# Interface mutations in a nanobody designed against a DUF2442 protein

The target is a DUF2442 domain-containing protein from Pseudomonadota, possibly a single domain of it. All structures and binding effects described here come from computation, and none should be taken as an experimental observation.

Target sequence: MYPSVKHVVPAEDYTLSIDFDNGERGTLDMKPFLDFGVFQRLKDRAAFNRVRVVFDTVEWDTGIDLDPEFVYRKCRLLNTQQSDAPTHISESAKPA

Starting nanobody, a 121-residue VHH: QVQLVESGGGSVQAGGSLRLSCAASGVTGGIDIMGWFRQAPGKQREFVAAILWTERHKYYADSVKGRFTITRDNAKNTMYLQMDSLKPEDTAVYYCNALIEESPDNYQIYWGQGTQVTVSS

Numbering is sequential along each chain and follows no antibody scheme. The target site spans two neighboring segments. One runs from Pro32 to Phe39 and presents Phe33, Phe36, Val38 and Phe39. The other runs from an acidic loop bearing Asp65 and Asp67 into a helix bearing Glu69, Phe70, Arg73 and Lys74. The starting nanobody meets this site with all three CDRs and its framework residues Phe37 and Phe47.

Each candidate is compared with the baseline, the best design up to that point.

## Y59W

The prediction for Y59W is a probable gain in affinity. In CDR2, Tyr59 packs on target Val38 and Phe39 and hydrogen-bonds to the backbone of target Asp65. Tryptophan keeps these contacts and adds another hydrogen bond to Asp65, suggesting that a large ring with a donor suits this border between nonpolar and acidic surface.

The loop also rearranges. Binder Glu55 gains packing on target Asp67 and Phe70 and a salt bridge to Arg73, while binder Trp53 and Thr54 release target Glu69 and Asp67, respectively. Y59W enters the baseline.

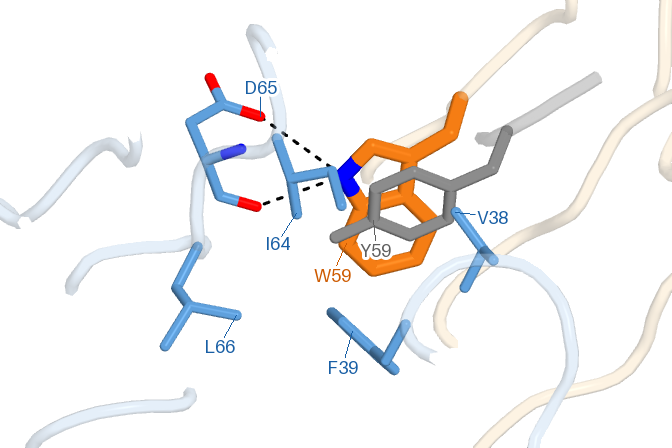
Y59W beside target Val38, Phe39 and Asp65, with the old side chain gray, the new one orange and target residues blue. Throughout, dashed lines are the polar contacts of just the one model drawn; some don't hold up in repeat predictions, and the text doesn't count them.

## I33V

The I33V variant's predicted affinity falls far below the baseline. Ile33, in CDR1, packs on target Phe36. The smaller valine touches both Phe36 and target Phe33, but the pose shifts: binder Asp32 loses its salt bridge to target Arg73, and binder Glu55 leaves Asp67 and Phe70. New CDR2 contacts apparently do not compensate. Isoleucine's extra carbon may help set how the nanobody sits.

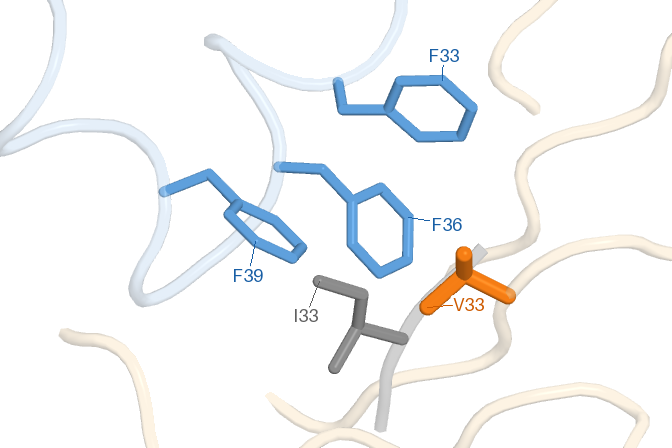
I33V with target Phe33, Phe36 and Phe39.

## L52I

L52I is computed to be strongly unfavorable for binding. Leu52, in CDR2, packs on target Phe70, whereas isoleucine misses that ring and only grazes Asp67. The pose moves, again costing binder Asp32 its bridge to target Arg73 and binder Glu55 its packing. Because the two side chains are isomers, the likely cause is shape, with isoleucine branching closer to the backbone.

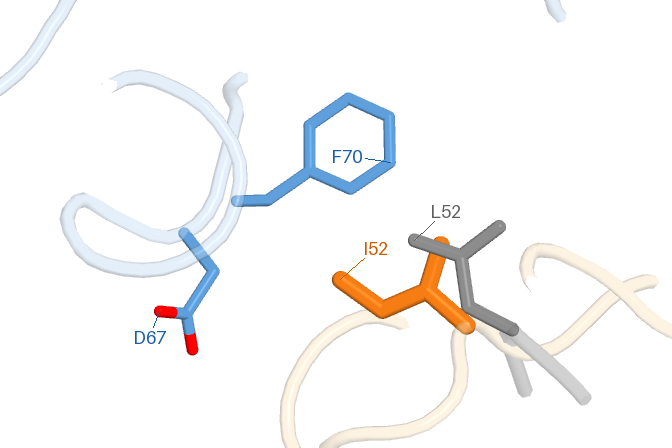
L52I with target Asp67 and Phe70.

## Y107D

For Y107D, the model points to a large loss in affinity. Tyr107, in CDR3, packs on target Pro32 and Phe33 and hydrogen-bonds to Lys74. Aspartate forms a salt bridge with that lysine but gives up the packing, and binder Glu55 loses target Phe70 and Arg73. A complementary charge seems a poor replacement for the ring.

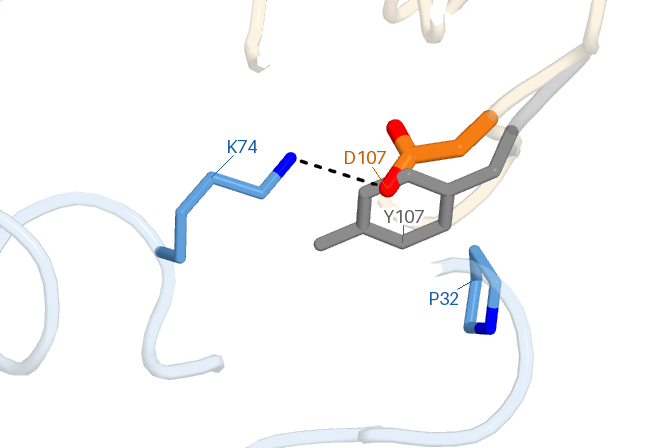
Y107D with target Pro32 and Lys74, the old binder laid onto the new pose.

## A50F

Affinity of the A50F variant is expected to drop well below the baseline. Ala50, in CDR2, makes only glancing contact with target Phe36. Phenylalanine reaches target Val38, but binder Asp32 loses its bridge to Arg73 and binder Glu55 loses Asp67 and Phe70. Although binder Trp53 and His57 gain contacts, the added bulk plausibly disturbs the surrounding fit.

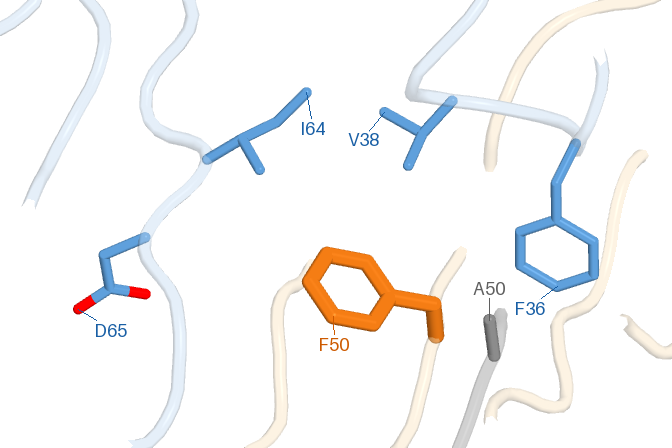
A50F with target Phe36, Val38, Ile64 and Asp65.

## Y107R

The computed effect of Y107R on binding is unfavorable. Arginine retains the tyrosine's packing on target Phe33 but loses Pro32, and the hydrogen bond to Lys74 gives way to two positive charges in proximity. Binder Asp32 also loses its bridge to target Arg73. The long side chain may replace part of the ring's packing, which would fit a smaller penalty than that of aspartate.

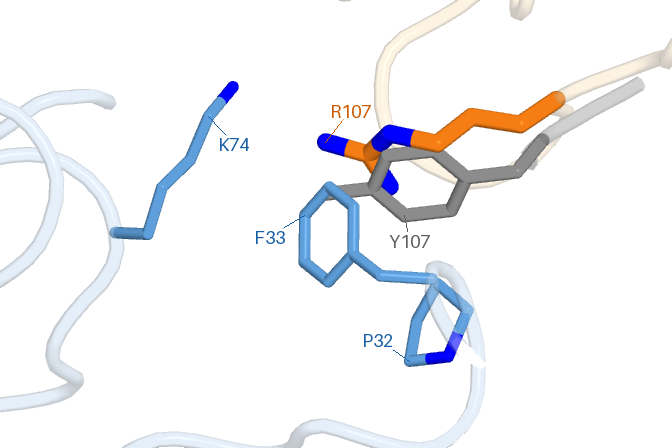
Y107R with target Pro32, Phe33 and Lys74.

## L99G

The forecast for L99G is a steep loss in affinity. Leu99, in CDR3, packs on target Phe33 and Phe36. Glycine, with no side chain, scarcely reaches Phe36, and binder Tyr107 loses its hydrogen bond to target Lys74. The leucine probably both covers the aromatic patch and steadies its own loop.

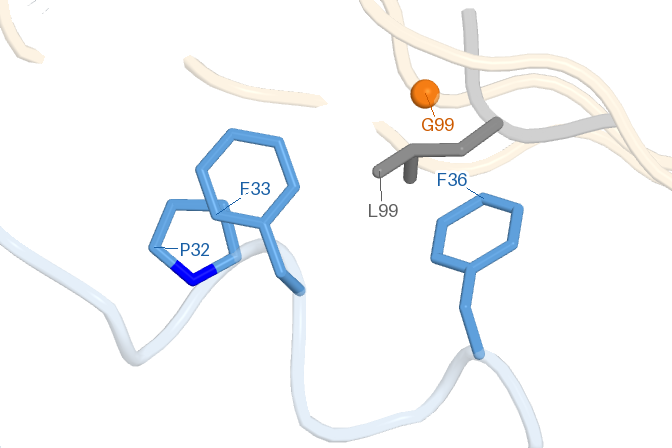
L99G with target Pro32, Phe33 and Phe36.

## Y107I

The Y107I variant probably sinks far below the baseline in modelled affinity. Of the tyrosine's three target partners, isoleucine keeps Pro32 and loses Phe33 and Lys74. Hydrophobicity alone appears insufficient at this CDR3 position, where tyrosine supplies reach, a flat face and a hydroxyl together.

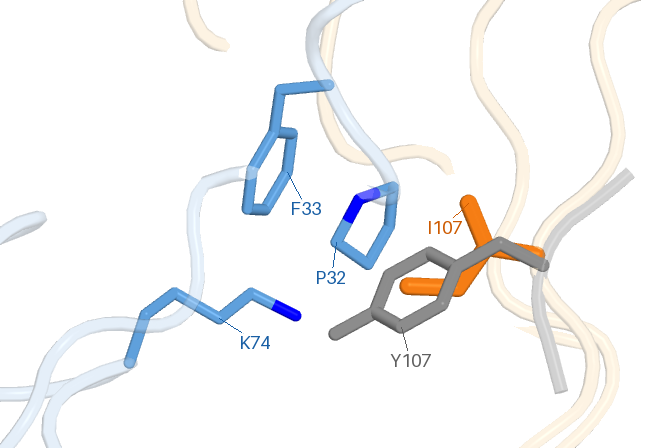
Y107I with target Pro32, Phe33 and Lys74.

## T54I

T54I is predicted to be favorable for binding. In the baseline, CDR2 residue Thr54 only brushes target Arg73. Isoleucine packs against it, with no other contact changes apparent. Arginine has a nonpolar stem beneath its charged tip, which may explain why a larger hydrophobic neighbor suits it. The baseline becomes Y59W/T54I.

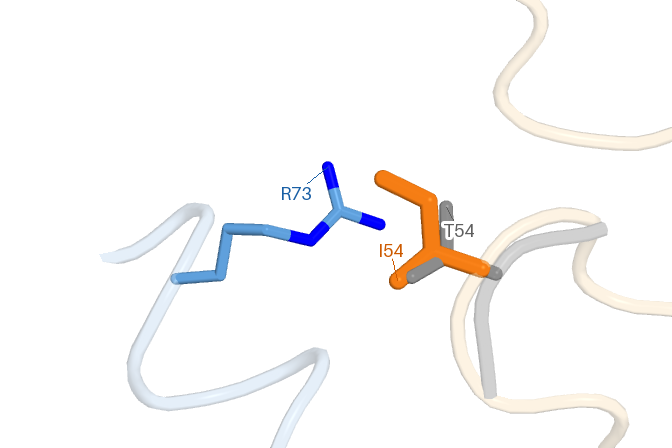
T54I with target Arg73.

## Y107I, revisited

On the current baseline, the prediction for Y107I is a large loss in affinity. Isoleucine again holds only target Pro32, giving up Phe33 and the hydrogen bond to Lys74. Binder Ile33 gains contact with target Phe33, while binder Glu55 comes close to the like charge of Asp67. The preference for tyrosine thus holds in both backgrounds.

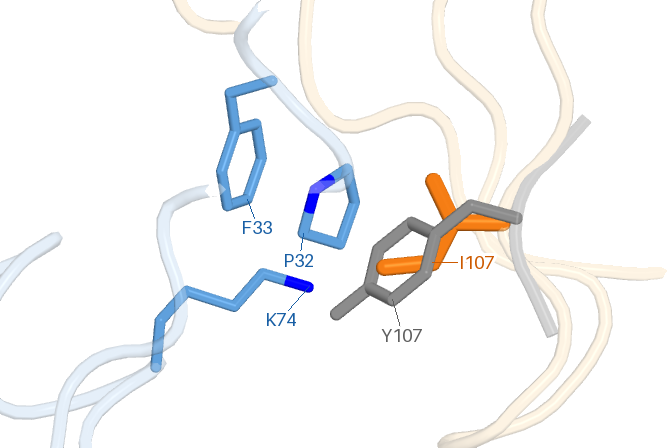
Y107I in this background, with target Pro32, Phe33 and Lys74.

## E55F

Computed affinity for the E55F variant lies far beneath the baseline. Glu55, in CDR2, packs on target Asp67, Glu69 and Phe70 and forms a salt bridge with Arg73. Phenylalanine preserves the packing but cannot pair with the charge. Binder Asp32 and Ile54 also lose Arg73, suggesting that the glutamate holds this arginine in place for all three contacts.

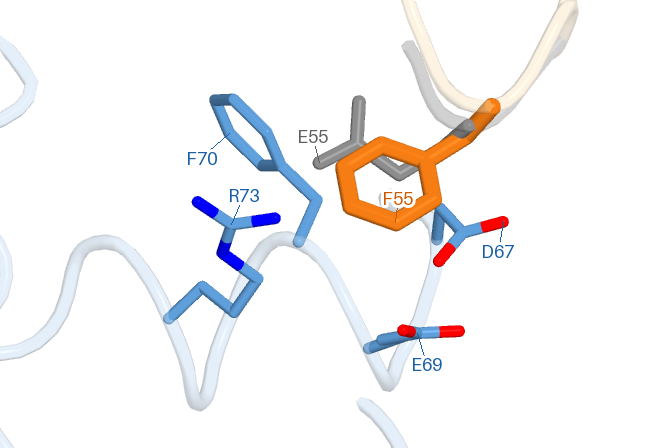
E55F with target Asp67, Glu69, Phe70 and Arg73.

## A98I

A98I is assessed computationally as unfavorable for binding. At this CDR3 position, alanine and isoleucine alike make only marginal contact with target Phe36, so the larger side chain adds no packing. The contacts do not explain the loss.

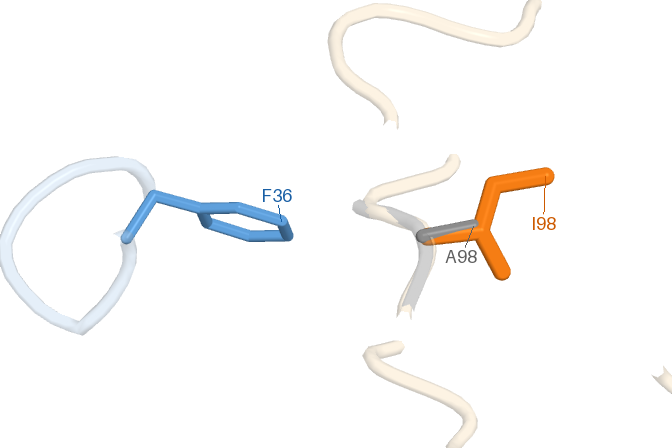
A98I with target Phe36, the old binder laid onto the new pose.

## L99N

For L99N, a large loss in affinity is the expected result. The variant yields no reliable pose, so its contacts cannot be described. Asparagine is close to leucine in size but polar, a poor chemical match for target Phe33 and Phe36. Together with the glycine result, this suggests that binder position 99 needs nonpolar bulk.

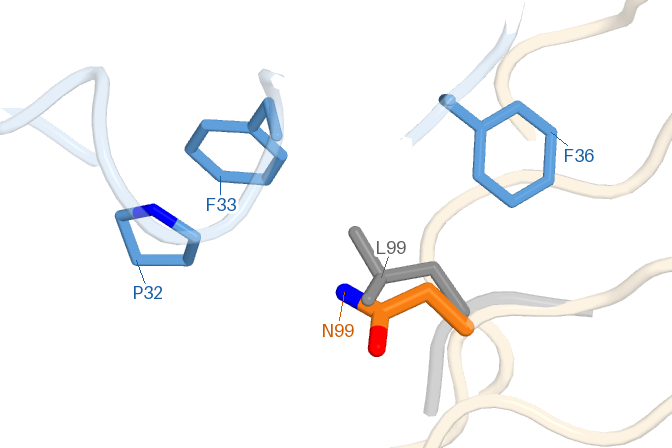
L99N with target Pro32, Phe33 and Phe36, the variant laid onto the earlier design's pose.

## L52V

The L52V variant's predicted affinity slips below the baseline. Valine still packs on target Phe70, as leucine does, while binder Glu55 comes near the like charge of target Asp67. The shorter side chain may fill this space less well. The penalty is milder than for isoleucine, which lost Phe70 altogether, although that comparison spans different baselines.

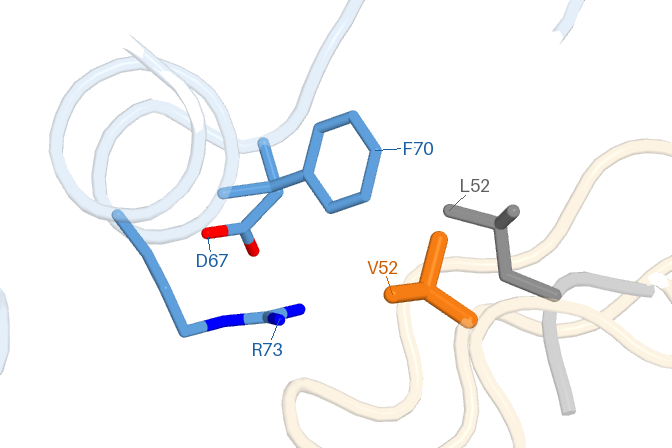
L52V with target Asp67, Phe70 and Arg73.

## L52Q

The modelled effect of L52Q on binding is unfavorable. Glutamine keeps the packing on target Phe70 and adds a hydrogen bond to the backbone of Asp67, and binder Ile33 gains target Phe39. These additions may not repay the cost of removing water from an amide beside an aromatic ring. Leucine outperforms all three replacements.

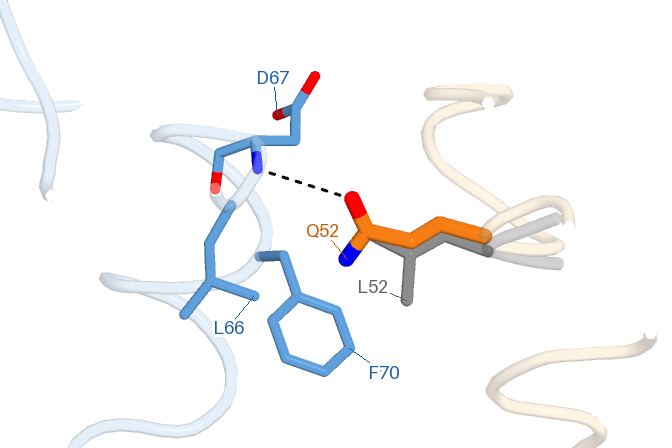
L52Q with target Leu66, Asp67 and Phe70.

## H57Q

The prediction for H57Q is a likely gain in affinity. His57, in CDR2, hydrogen-bonds to target Asp65 and packs on Asp67. Glutamine keeps both interactions, adds hydrogen bonds to the backbone of both aspartates and packs on Leu66. Its flexible amide, both donor and acceptor, appears well matched to this loop.

Elsewhere, binder Asp32 gains packing on target Phe33 and Lys74, and binder Ile33 on Phe33. Binder Tyr107 releases Phe33, and binder Trp59 loses its bond to the Asp65 backbone. The baseline becomes Y59W/T54I/H57Q.

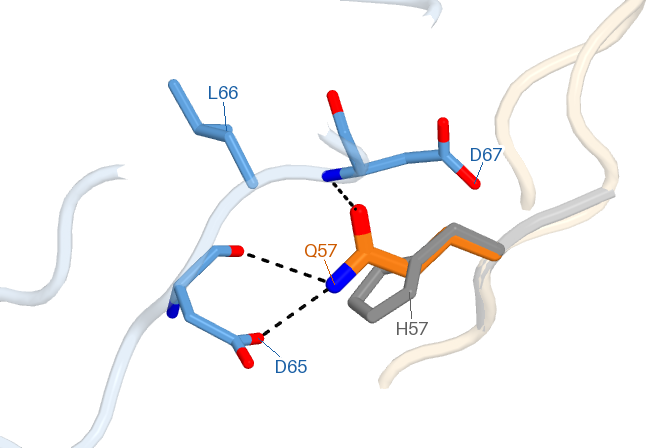
H57Q with target Asp65, Leu66 and Asp67, the old binder laid onto the new pose.

## D32N

Affinity of the D32N variant is predicted to fall well short of the baseline. Asp32, in CDR1, forms salt bridges with target Arg73 and Lys74 and packs on Phe33 and Lys74. Asparagine retains only a hydrogen bond to Lys74. Since the shapes are nearly identical, the missing charge is the likely cause. Contacts with the target's C-terminal segment also go: binder Tyr95 with Pro95, binder Asp105 with His88 and binder Tyr107 with Thr87.

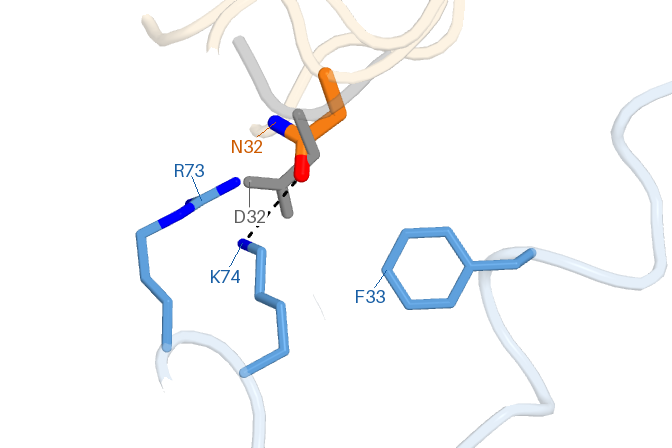
D32N with target Phe33, Arg73 and Lys74.

## N97D

N97D is computed to be about neutral for binding. Asparagine and aspartate both pack on target Phe36 from CDR3, and the surrounding changes appear to balance: binder Ile33, for example, trades target Phe33 for Phe39. This position seems to tolerate a negative charge without benefiting from it, and Asn97 is retained.

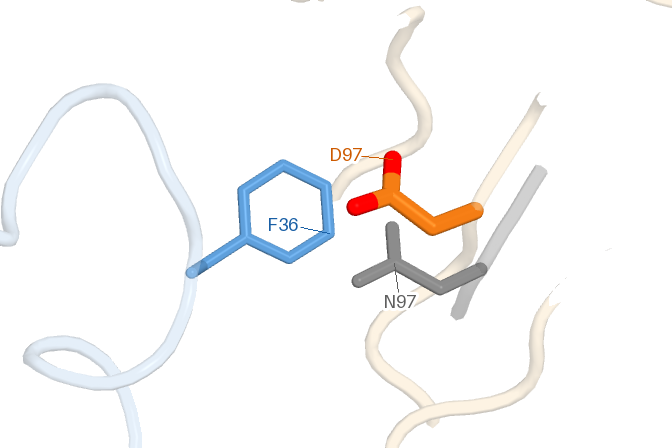
N97D with target Phe36.

## Final design and target preferences

The best design overall is Y59W/T54I/H57Q, with all three mutations in CDR2. It is predicted to bind far better than the starting nanobody, and its interface is modelled with confidence.

Final sequence: QVQLVESGGGSVQAGGSLRLSCAASGVTGGIDIMGWFRQAPGKQREFVAAILWIERQKWYADSVKGRFTITRDNAKNTMYLQMDSLKPEDTAVYYCNALIEESPDNYQIYWGQGTQVTVSS

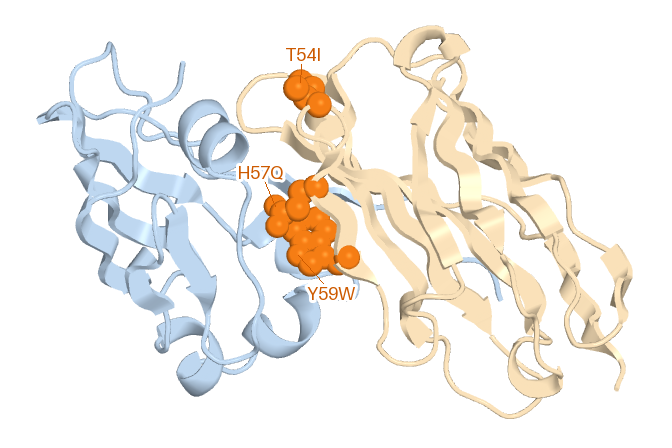
The final complex, with the target pale blue, the binder pale orange and side chains that differ from the start as orange spheres.

In this model, binder residues Asp105 to Trp111 also run along target Thr87 to Pro95, with backbone hydrogen bonds to His88, Ser90 and Ser92. No candidate isolates the contribution of this pairing.

The predictions favor well-fitted nonpolar side chains against the target's aromatic residues: binder Ile33 and Leu99 on Phe33 and Phe36, Leu52 on Phe70, and Trp59 on Val38 and Phe39. Binder position 107 prefers tyrosine, which packs on target Pro32 while bonding to Lys74. The target's basic pair, Arg73 and Lys74, is best met by acids at binder positions 32 and 55, with Ile54 packed on the arginine. Its Asp65 to Asp67 loop favors a neutral hydrogen-bonding partner, glutamine at binder position 57.

The same predictions argue against removing either acid, shrinking or reshaping the aliphatic contacts, making binder positions 52 or 99 polar, replacing Tyr107, or adding bulk at Ala50 or Ala98. An added salt bridge or hydrogen bond is not enough when it comes at the expense of the surrounding fit.